# Recognition of a plant inosine triphosphate pyrophosphatase by a minibinder

An exposed strand edge offers backbone hydrogen bonds, but a partner must make them while accommodating the side chains on either side. On inosine triphosphate pyrophosphatase from Pentapetalae, such an edge lay among nonpolar side chains, lysines and glycine-containing loops, and a 65-residue binder had to match them together. All structures and outcomes here came from calculation, not from measurement.

Target sequence: MALLGARGSGLVLPKPVTFVTGNAKKLEEVRAILGSSIPFQSLRLDLPELQGEPEEISKEKAKLAALQVNGPVLVEDTCLCFNALKGLYNLLMAYEDKSAYALCSFSFSTGPSVEPITFLGKTPGKIVPARGPTDFGWDAMFQPDGYDQTYAEMPKEEKNRISHRSRALALVKSHFAEAGYTFQTNSL

Starting binder: SPNIKIEKYTLKEAGMTIDAERQEDLDTGVVLWDVVARQDSNDDDEDDRNSAPVLQSFLAYLATL

Computed backbone of the complex, before any changes:
């Protein structure tokens, strides 16, 4: 059942969405960005480490997670992609252009055997010597274009307005609004 | 047509997989690097604390090649 109605006749999901993560900082960001707009719970799963493009990886993880959870899942994969580490002909020159982008891929499936939908968020920036707290991945090394702060130096609310994760989640929120999912009550 | 030498390097550490591909034009000596750092889905708080220094060290190593 892949087609969902956008008005009160949409798919009724048997469980809240399970956001599959074992990363507390990532969970904190997702809760801050989604707020109460999408009810979800989190669960750590030992999914295999897959290879491929971020959107392919998150989609395959969603398929596996949906089977284990037996319900709706949201899975995330994140990468930092360097636009070019260009050396002219000498390795000492290799890092003159350190422009990059952070890429977030969310994949959502309503349940087992349902093809996941993928949502991509991308924030251009550059890689700099680390500034700010170093307790969340590469945030201290990533400075988004248009800012003089790294992700780690930014107030969380400001990061969450422009980050790769917030941009991908904005698409997730739009999909939920358009699809009109409803959820079964706890009495089931 | 270009005579290109390709070398691949992978580091798996601190909950990351960093893939780097060095492309050298043997006629001109120009070197280009494609680098992607992916965060593993099962990383923990220690992995998060180590990601930035590991990435920085690996990039510094690549610069010597």
């Amino acid at each position: 059942m892949a087609l969902l109605g956008a008005r009160g006749s949409g798919l009724v999901l048997p469980k809240p969405v399970t956001f599959v993560t074992g990363n507390a900082k990532k969970l904190e960001e997702v809760r801050a960005i989604l707020g109460s707009s999408i009810p979800f719970q989190s669960l750590r799963l030992d999914l295999p480490e897959l290879q491929g493009e971020p959107e392919e990886i998150s989609k395959e993880k969603a398929k596996l997670a949906a089977l284990q959870v037996n319900g709706p899942v949201l899975v995330e994969d994140t990468c930092l992609c360097f636009n070019a580490l260009k050396g002219l002909y000498n390795l000492l020159m290799a890092y003159e252009d350190k422009s990059a982008y952070a890429l977030c891929s969310f994949s959502f499936s309503t349940g087992p055997s349902v093809e996941p939908i993928t949502f991509l968020g991308k924030t251009p920036g550059k890689i700099v010597p680390a500034r700010g707290p170093t307790d969340f991945g590469w945030d201290a090394m990533f400075q988004p274009d248009g800012y003089d702060q790294t992700y780690a130096e930014m107030p969380k609310e400001e990061k969450n307005r422009i980050s790769h994760r917030s941009r991908a989640l904005a698409l997730v929120k739009s999909h939920f609004a358009e699809a009109g999912y409803t959820f079964q009550t706890n009495s089931l | 047509s270009p005579n290109i030498k390709i070398e691949k390097y992978t580091l798996k550490e601190a909950g990351m997989t960093i893939d780097a591909e060095r492309q050298e034009d043997l006629d001109t000596g120009v070197v280009l690097w494609d680098v992607v750092a992916r965060q593993d889905s099962n990383d923990d708080d220690e992995d998060d604390r180590n990601s930035a220094p590991v990435l920085q060290s690996f990039l510094a190593y690549l610069a010597t090649l």

In the starting model, the binder's third strand paired with the target backbone at Thr78, Leu80 and Phe82. The following loop reached target Asn23, and the binder's helix lay against target Gly137, Met141 and Phe82. Each variant was compared with the parent sequence, meaning the best binder up to that point. All substitutions were in the binder.

## Ile31 and Met48

Isoleucine in place of Val31, with methionine in place of Asp48, left predicted binding essentially unchanged. Position 31 kept its backbone hydrogen bond to target Gly87. Methionine gave up the aspartate's side-chain hydrogen bonds to target Asn23 and Gly137 but packed against the glycine, perhaps in compensation. Neither substitution was retained.

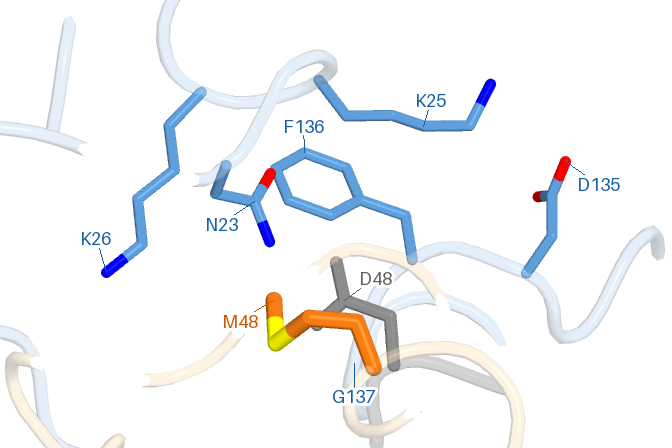
Methionine (orange) in place of Asp48 (gray), with target residues including Asn23, Phe136 and Gly137 in blue. These views use one predicted model apiece and draw its polar contacts as dashes; a bond that most other predictions lack is treated as absent in the text.

## Tyr36 and Ile63

With tyrosine in place of Val36 and isoleucine in place of Ala63, the binder was predicted to bind much more weakly. Val36 had rested on target Cys79 and Cys81, while Ala63 grazed target Leu91 and Leu92. Either larger side chain might have caused crowding, but no reliable pose emerged to show it.

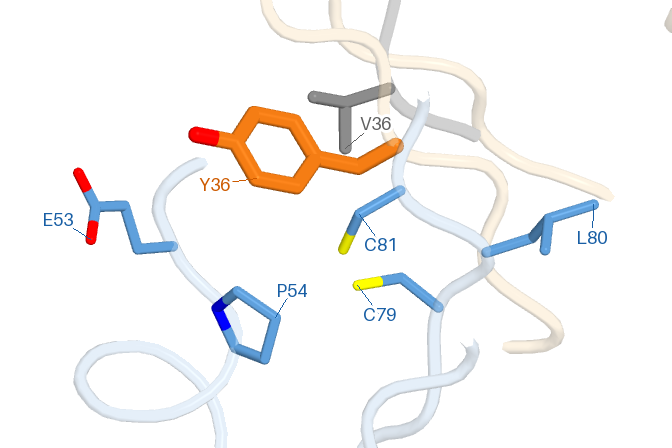
Tyrosine in place of Val36, near target Cys79 and Cys81.

## Asp39 and Asn48

The calculation disfavored aspartate in place of Gln39 combined with asparagine in place of Asp48. Gln39 had paired with target Thr78 and touched target Trp138, and Asp48 had hydrogen-bonded to target Asn23 and Gly137. The variant's placement was uncertain, and the two effects could not be separated.

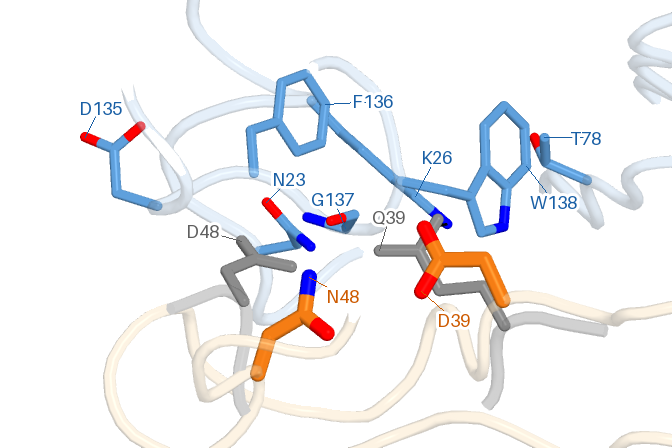
Aspartate in place of Gln39 and asparagine in place of Asp48, near target Asn23, Thr78 and Trp138.

## Val59 and Ile63

Valine in place of Leu59, with isoleucine in place of Ala63, was strongly disfavored by the calculation. No dependable complex was modelled. Valine may have been too short to reach leucine's partners, target Phe82 and Tyr95, although Ile63 had also featured in an earlier large loss.

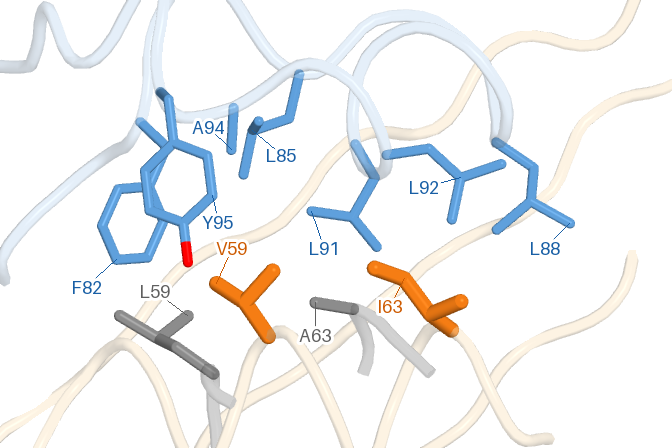
Valine in place of Leu59 and isoleucine in place of Ala63, near target Phe82, Leu91 and Tyr95.

## Ala51

Alanine in place of Ser51 gave a variant predicted to bind more tightly, which became the parent sequence. Both side chains lay against target Gly137, so a methyl group may have suited this close approach better than a hydroxyl that must shed water. Elsewhere, binder Trp33 switched its backbone pairing from target Leu85 to Ala84.

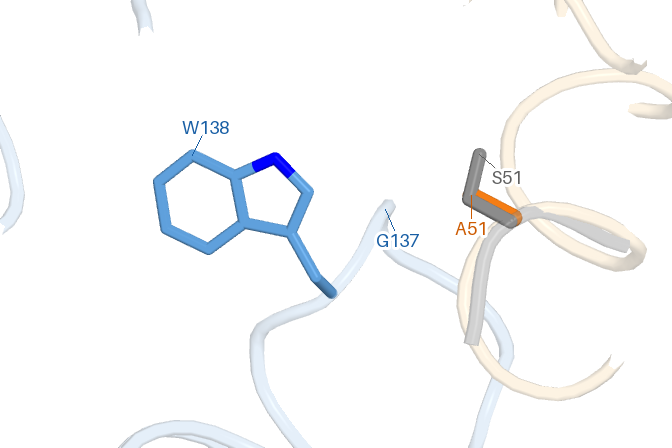
Alanine in place of Ser51, beside target Gly137 and Trp138.

## Tyr33 and Asn52

Much weaker binding was predicted for tyrosine in place of Trp33 with asparagine in place of Ala52. The indole had covered target Gly87, Leu88 and Leu91, and the alanine had touched target Met141. Both replacements brought more polar groups to nonpolar contacts, a plausible cost, though the new geometry remained unresolved.

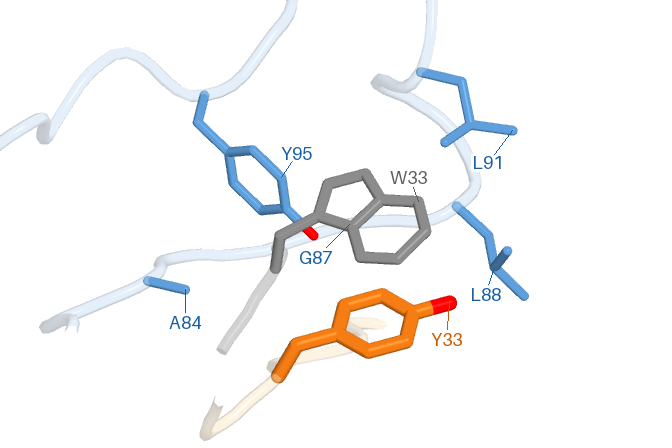
Tyrosine in place of Trp33, near target Gly87, Leu88 and Leu91.

## Ile35

Isoleucine in place of Val35 made no appreciable difference to the calculation. It preserved backbone pairing and packing with target Phe82 and also reached target Tyr89. The extra methyl group was accommodated without evident benefit, and the parent sequence stood.

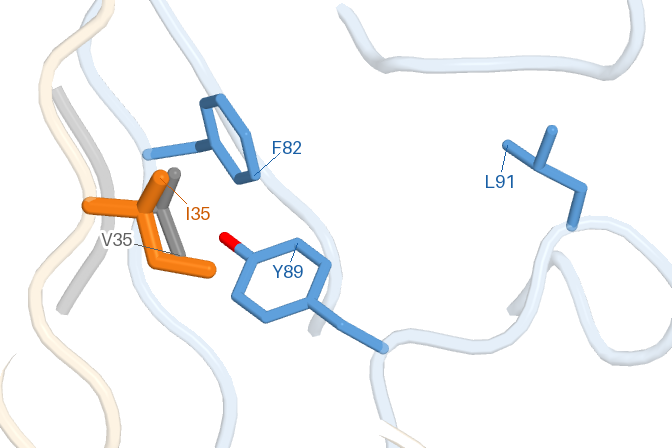
Isoleucine in place of Val35, near target Phe82 and Tyr89.

## Asp39

Aspartate in place of Gln39, this time alone, was strongly disfavored by the calculation. Glutamine had joined the strand pairing at target Thr78 and leaned on target Trp138. A shorter, charged side chain may have been costly to bury there, but the variant could not be placed reliably.

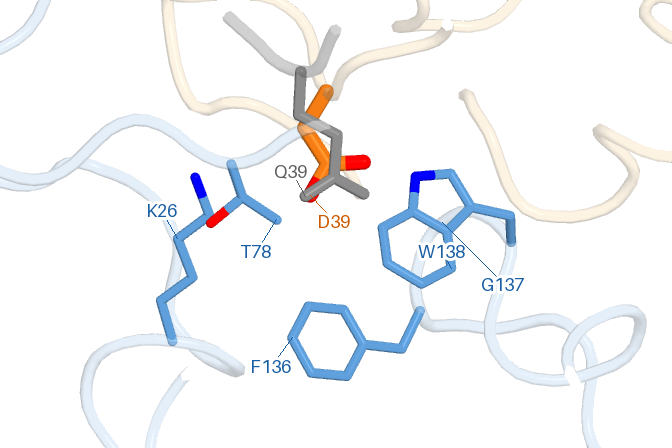
Aspartate in place of Gln39, near target Lys26, Thr78 and Trp138.

## Ile16 and Ile39

The variant with isoleucine in place of both Met16 and Gln39 was predicted to bind far more weakly. Both original residues had met target Trp138, the methionine only marginally. Without a trustworthy model, the loss could not be assigned to either branched replacement.

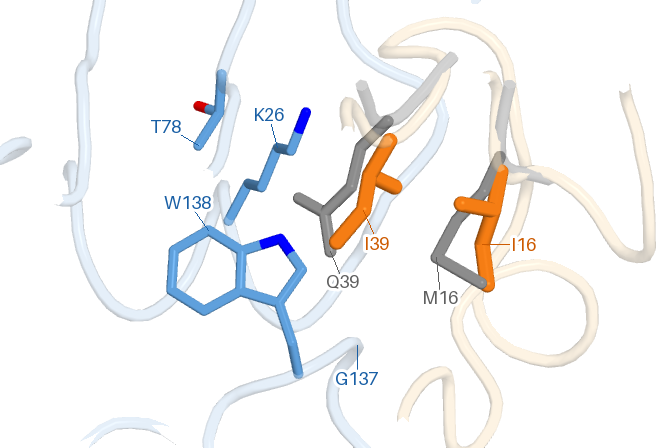
Isoleucine in place of Met16 and Gln39, near target Thr78 and Trp138.

## Met35 and Asn38

The calculation heavily disfavored methionine in place of Val35 together with asparagine in place of Arg38. The original residues had contacted target Phe82 and Cys79, respectively. Both replacements are generally less inclined to form strands, which may have mattered, although no clear binding mode was obtained.

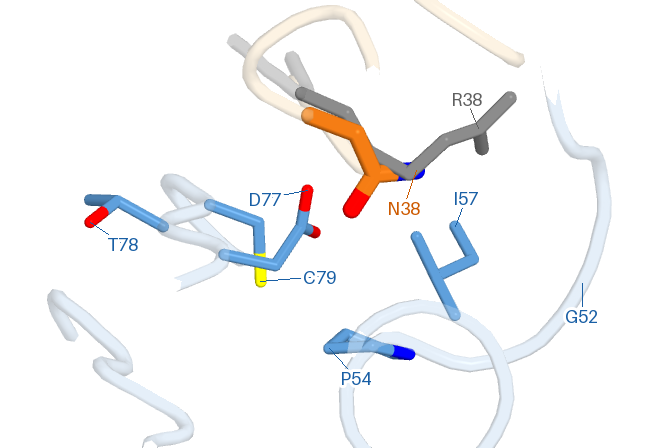
Asparagine in place of Arg38, near target Ile57, Asp77 and Cys79.

## Val37 and Glu56

Valine in place of Ala37, with glutamate in place of Gln56, was favored by the calculation, and both entered the parent sequence. Valine kept the backbone bond to target Leu80 and added packing against it, while position 56 stayed on target Met141. The new nonpolar contact offered a reasonable explanation, but neither substitution was tested alone.

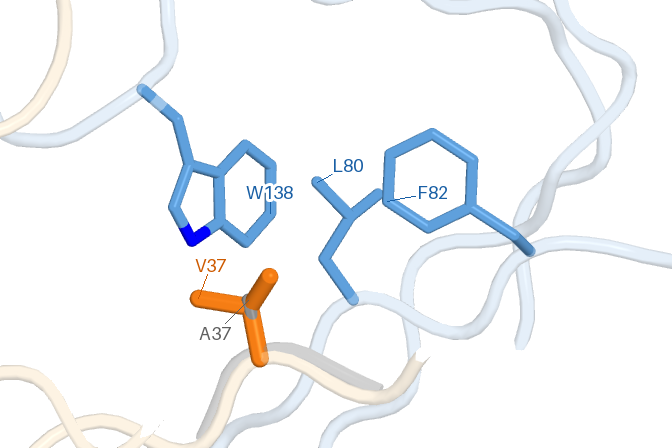
Valine in place of Ala37, near target Leu80, Phe82 and Trp138.

## Arg32 and Asp41

With arginine in place of Leu32 and aspartate in place of Ser41, predicted binding was far weaker. Position 32 still touched target Lys86. Where serine had hydrogen-bonded to target Lys61, aspartate formed salt bridges with target Lys26 and Lys61 but also approached the target's negatively charged Asp77. The binder shifted, losing its packing on target Leu80 and its pairing with target Gly87. Repulsion and displacement may have outweighed the new attractions.

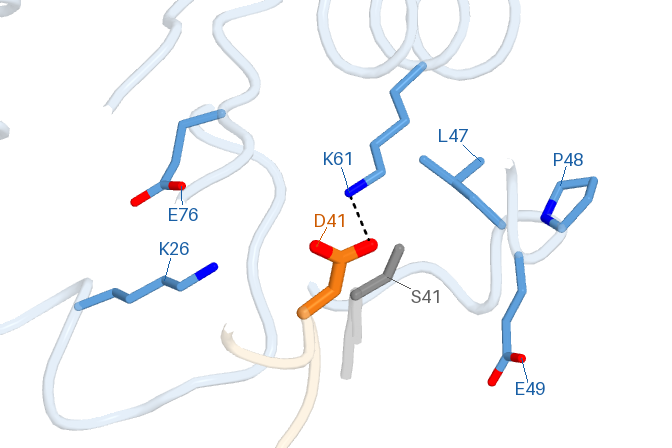
Aspartate in place of Ser41, near target Lys26, Glu49 and Lys61.

## Asp39 on the Val37, Glu56 background

Aspartate in place of Gln39 produced a variant predicted to bind much more weakly. In this parent sequence, glutamine hydrogen-bonded to target Lys26 and both paired with and packed against target Thr78. Aspartate made a salt bridge to the lysine but lost the threonine contacts, suggesting that an ion pair was a poor exchange for strand pairing.

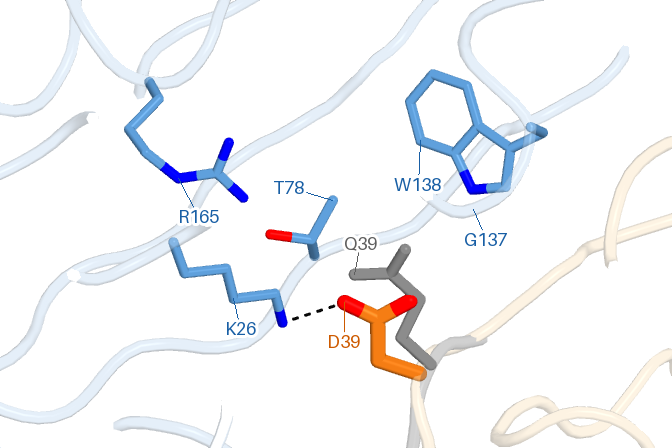
Aspartate in place of Gln39, near target Lys26, Thr78 and Arg165.

## Tyr49

Tyrosine in place of Arg49 was sharply disfavored by the calculation. Packing on target Asp135 gave way to a backbone bond with target Gly137, while the binder's strand lost contacts with target Thr78, Leu80 and Leu85. A change in the helix thus appeared to unsettle distant parts of the interface.

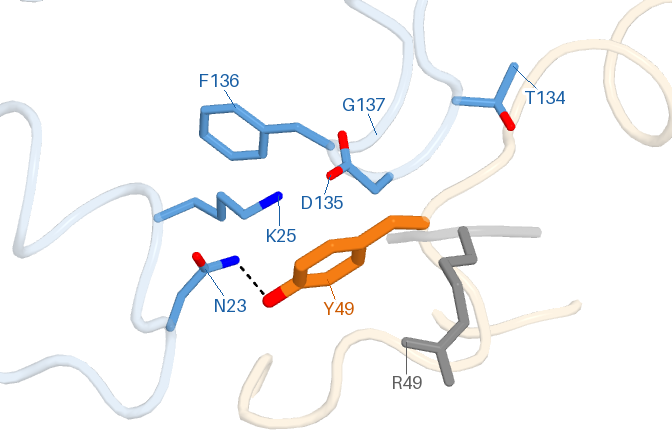
Tyrosine in place of Arg49, near target Asp135 and Gly137.

## Gly37 and Trp60

Glycine in place of Val37, with tryptophan in place of Ala60, led to much weaker predicted binding and no credible pose. Glycine removed the side chain that had met target Leu80 and may have loosened the strand. Ala60 had made no consistent target contact, but tryptophan's bulk could also have interfered.

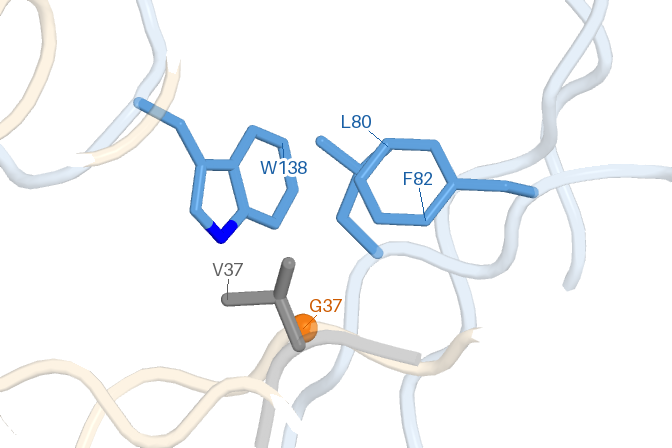
Glycine in place of Val37, near target Leu80 and Phe82.

## Ile35 and Ala43

The variant with isoleucine in place of Val35 and alanine in place of Asp43 was predicted to bind more tightly and became the parent sequence. Isoleucine held target Phe82 and added target Met93. Position 43 now bonded to target Asn23 through its backbone, and binder Ser41 gained backbone hydrogen bonds to target Thr21, Gly22 and Asn23. Since Ile35 alone had been neutral in an earlier parent sequence, the loop change may have contributed, although Ala43 was never isolated.

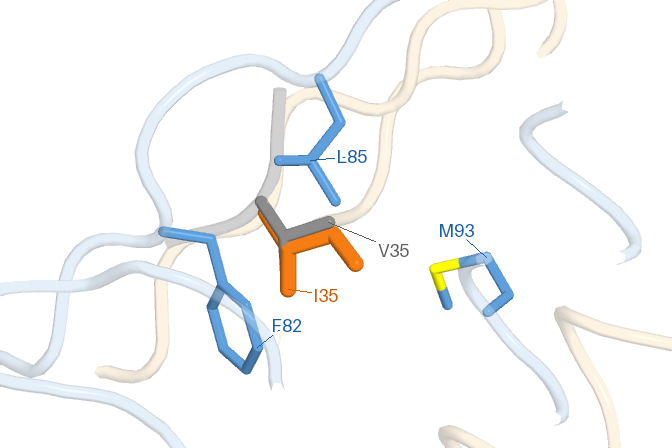
Isoleucine in place of Val35, near target Phe82 and Met93.

## Asp39 on the Ile35, Ala43 background

Aspartate in place of Gln39 was neither favored nor disfavored by the calculation here, and was not retained. It kept glutamine's backbone pairing with target Thr78, adding packing there, a salt bridge to target Lys26 and a hydrogen bond to target Trp138. The adjoining loop's new contacts may have helped hold the strand in place.

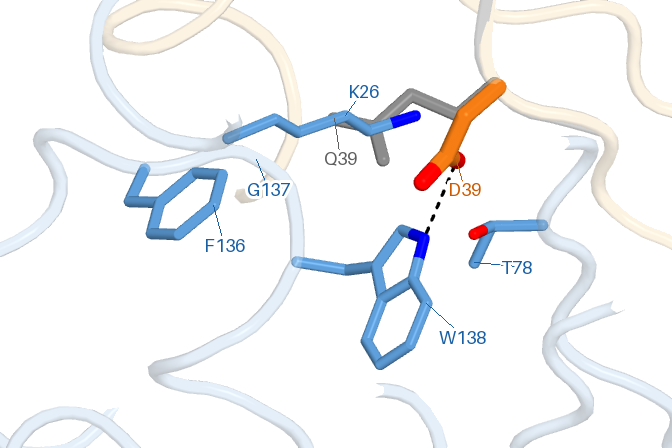
Aspartate in place of Gln39, among target Lys26, Thr78 and Trp138.

## What the site asked of a binder

The best design carried Ile35, Val37, Ala43, Ala51 and Glu56. It was predicted to bind far more tightly than the starting binder, with a confidently modelled interface.

Final binder: SPNIKIEKYTLKEAGMTIDAERQEDLDTGVVLWDIVVRQDSNADDEDDRNAAPVLESFLAYLATL

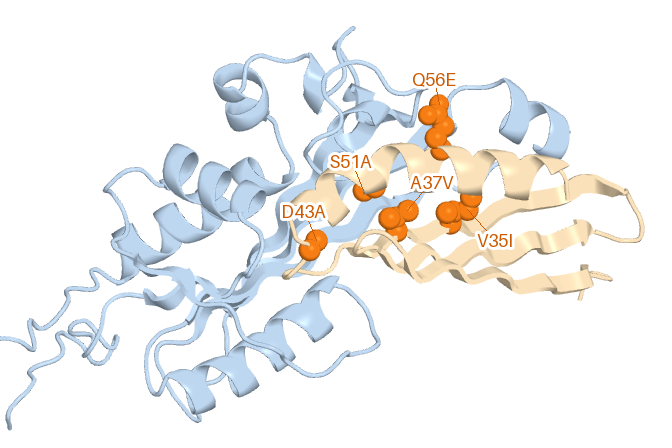
The final complex, with the target pale blue, the binder pale orange and side chains that differ from the start as orange spheres.

The predictions favored a strand paired through binder positions 35, 37 and 39 with target Phe82, Leu80 and Thr78. Branched nonpolar side chains suited positions 35 and 37. Glutamine was the dependable choice at 39, where aspartate was tolerated only when the pairing survived. In the loop, the preferred design used Ser41 and Ala43 to make backbone hydrogen bonds around target Asn23.

Along the helix, the calculation favored alanine at 51 against target Gly137, and arginine over tyrosine at 49. Binder Trp33, Ala52 and Leu59 supplied nonpolar packing, though they were altered only in pairs of substitutions. With the same caution, the predictions argued against glycine at 37, aspartate at 41 and added bulk at 36 or 63. New salt bridges did not rescue predicted binding in variants that lost backbone pairing along the strand.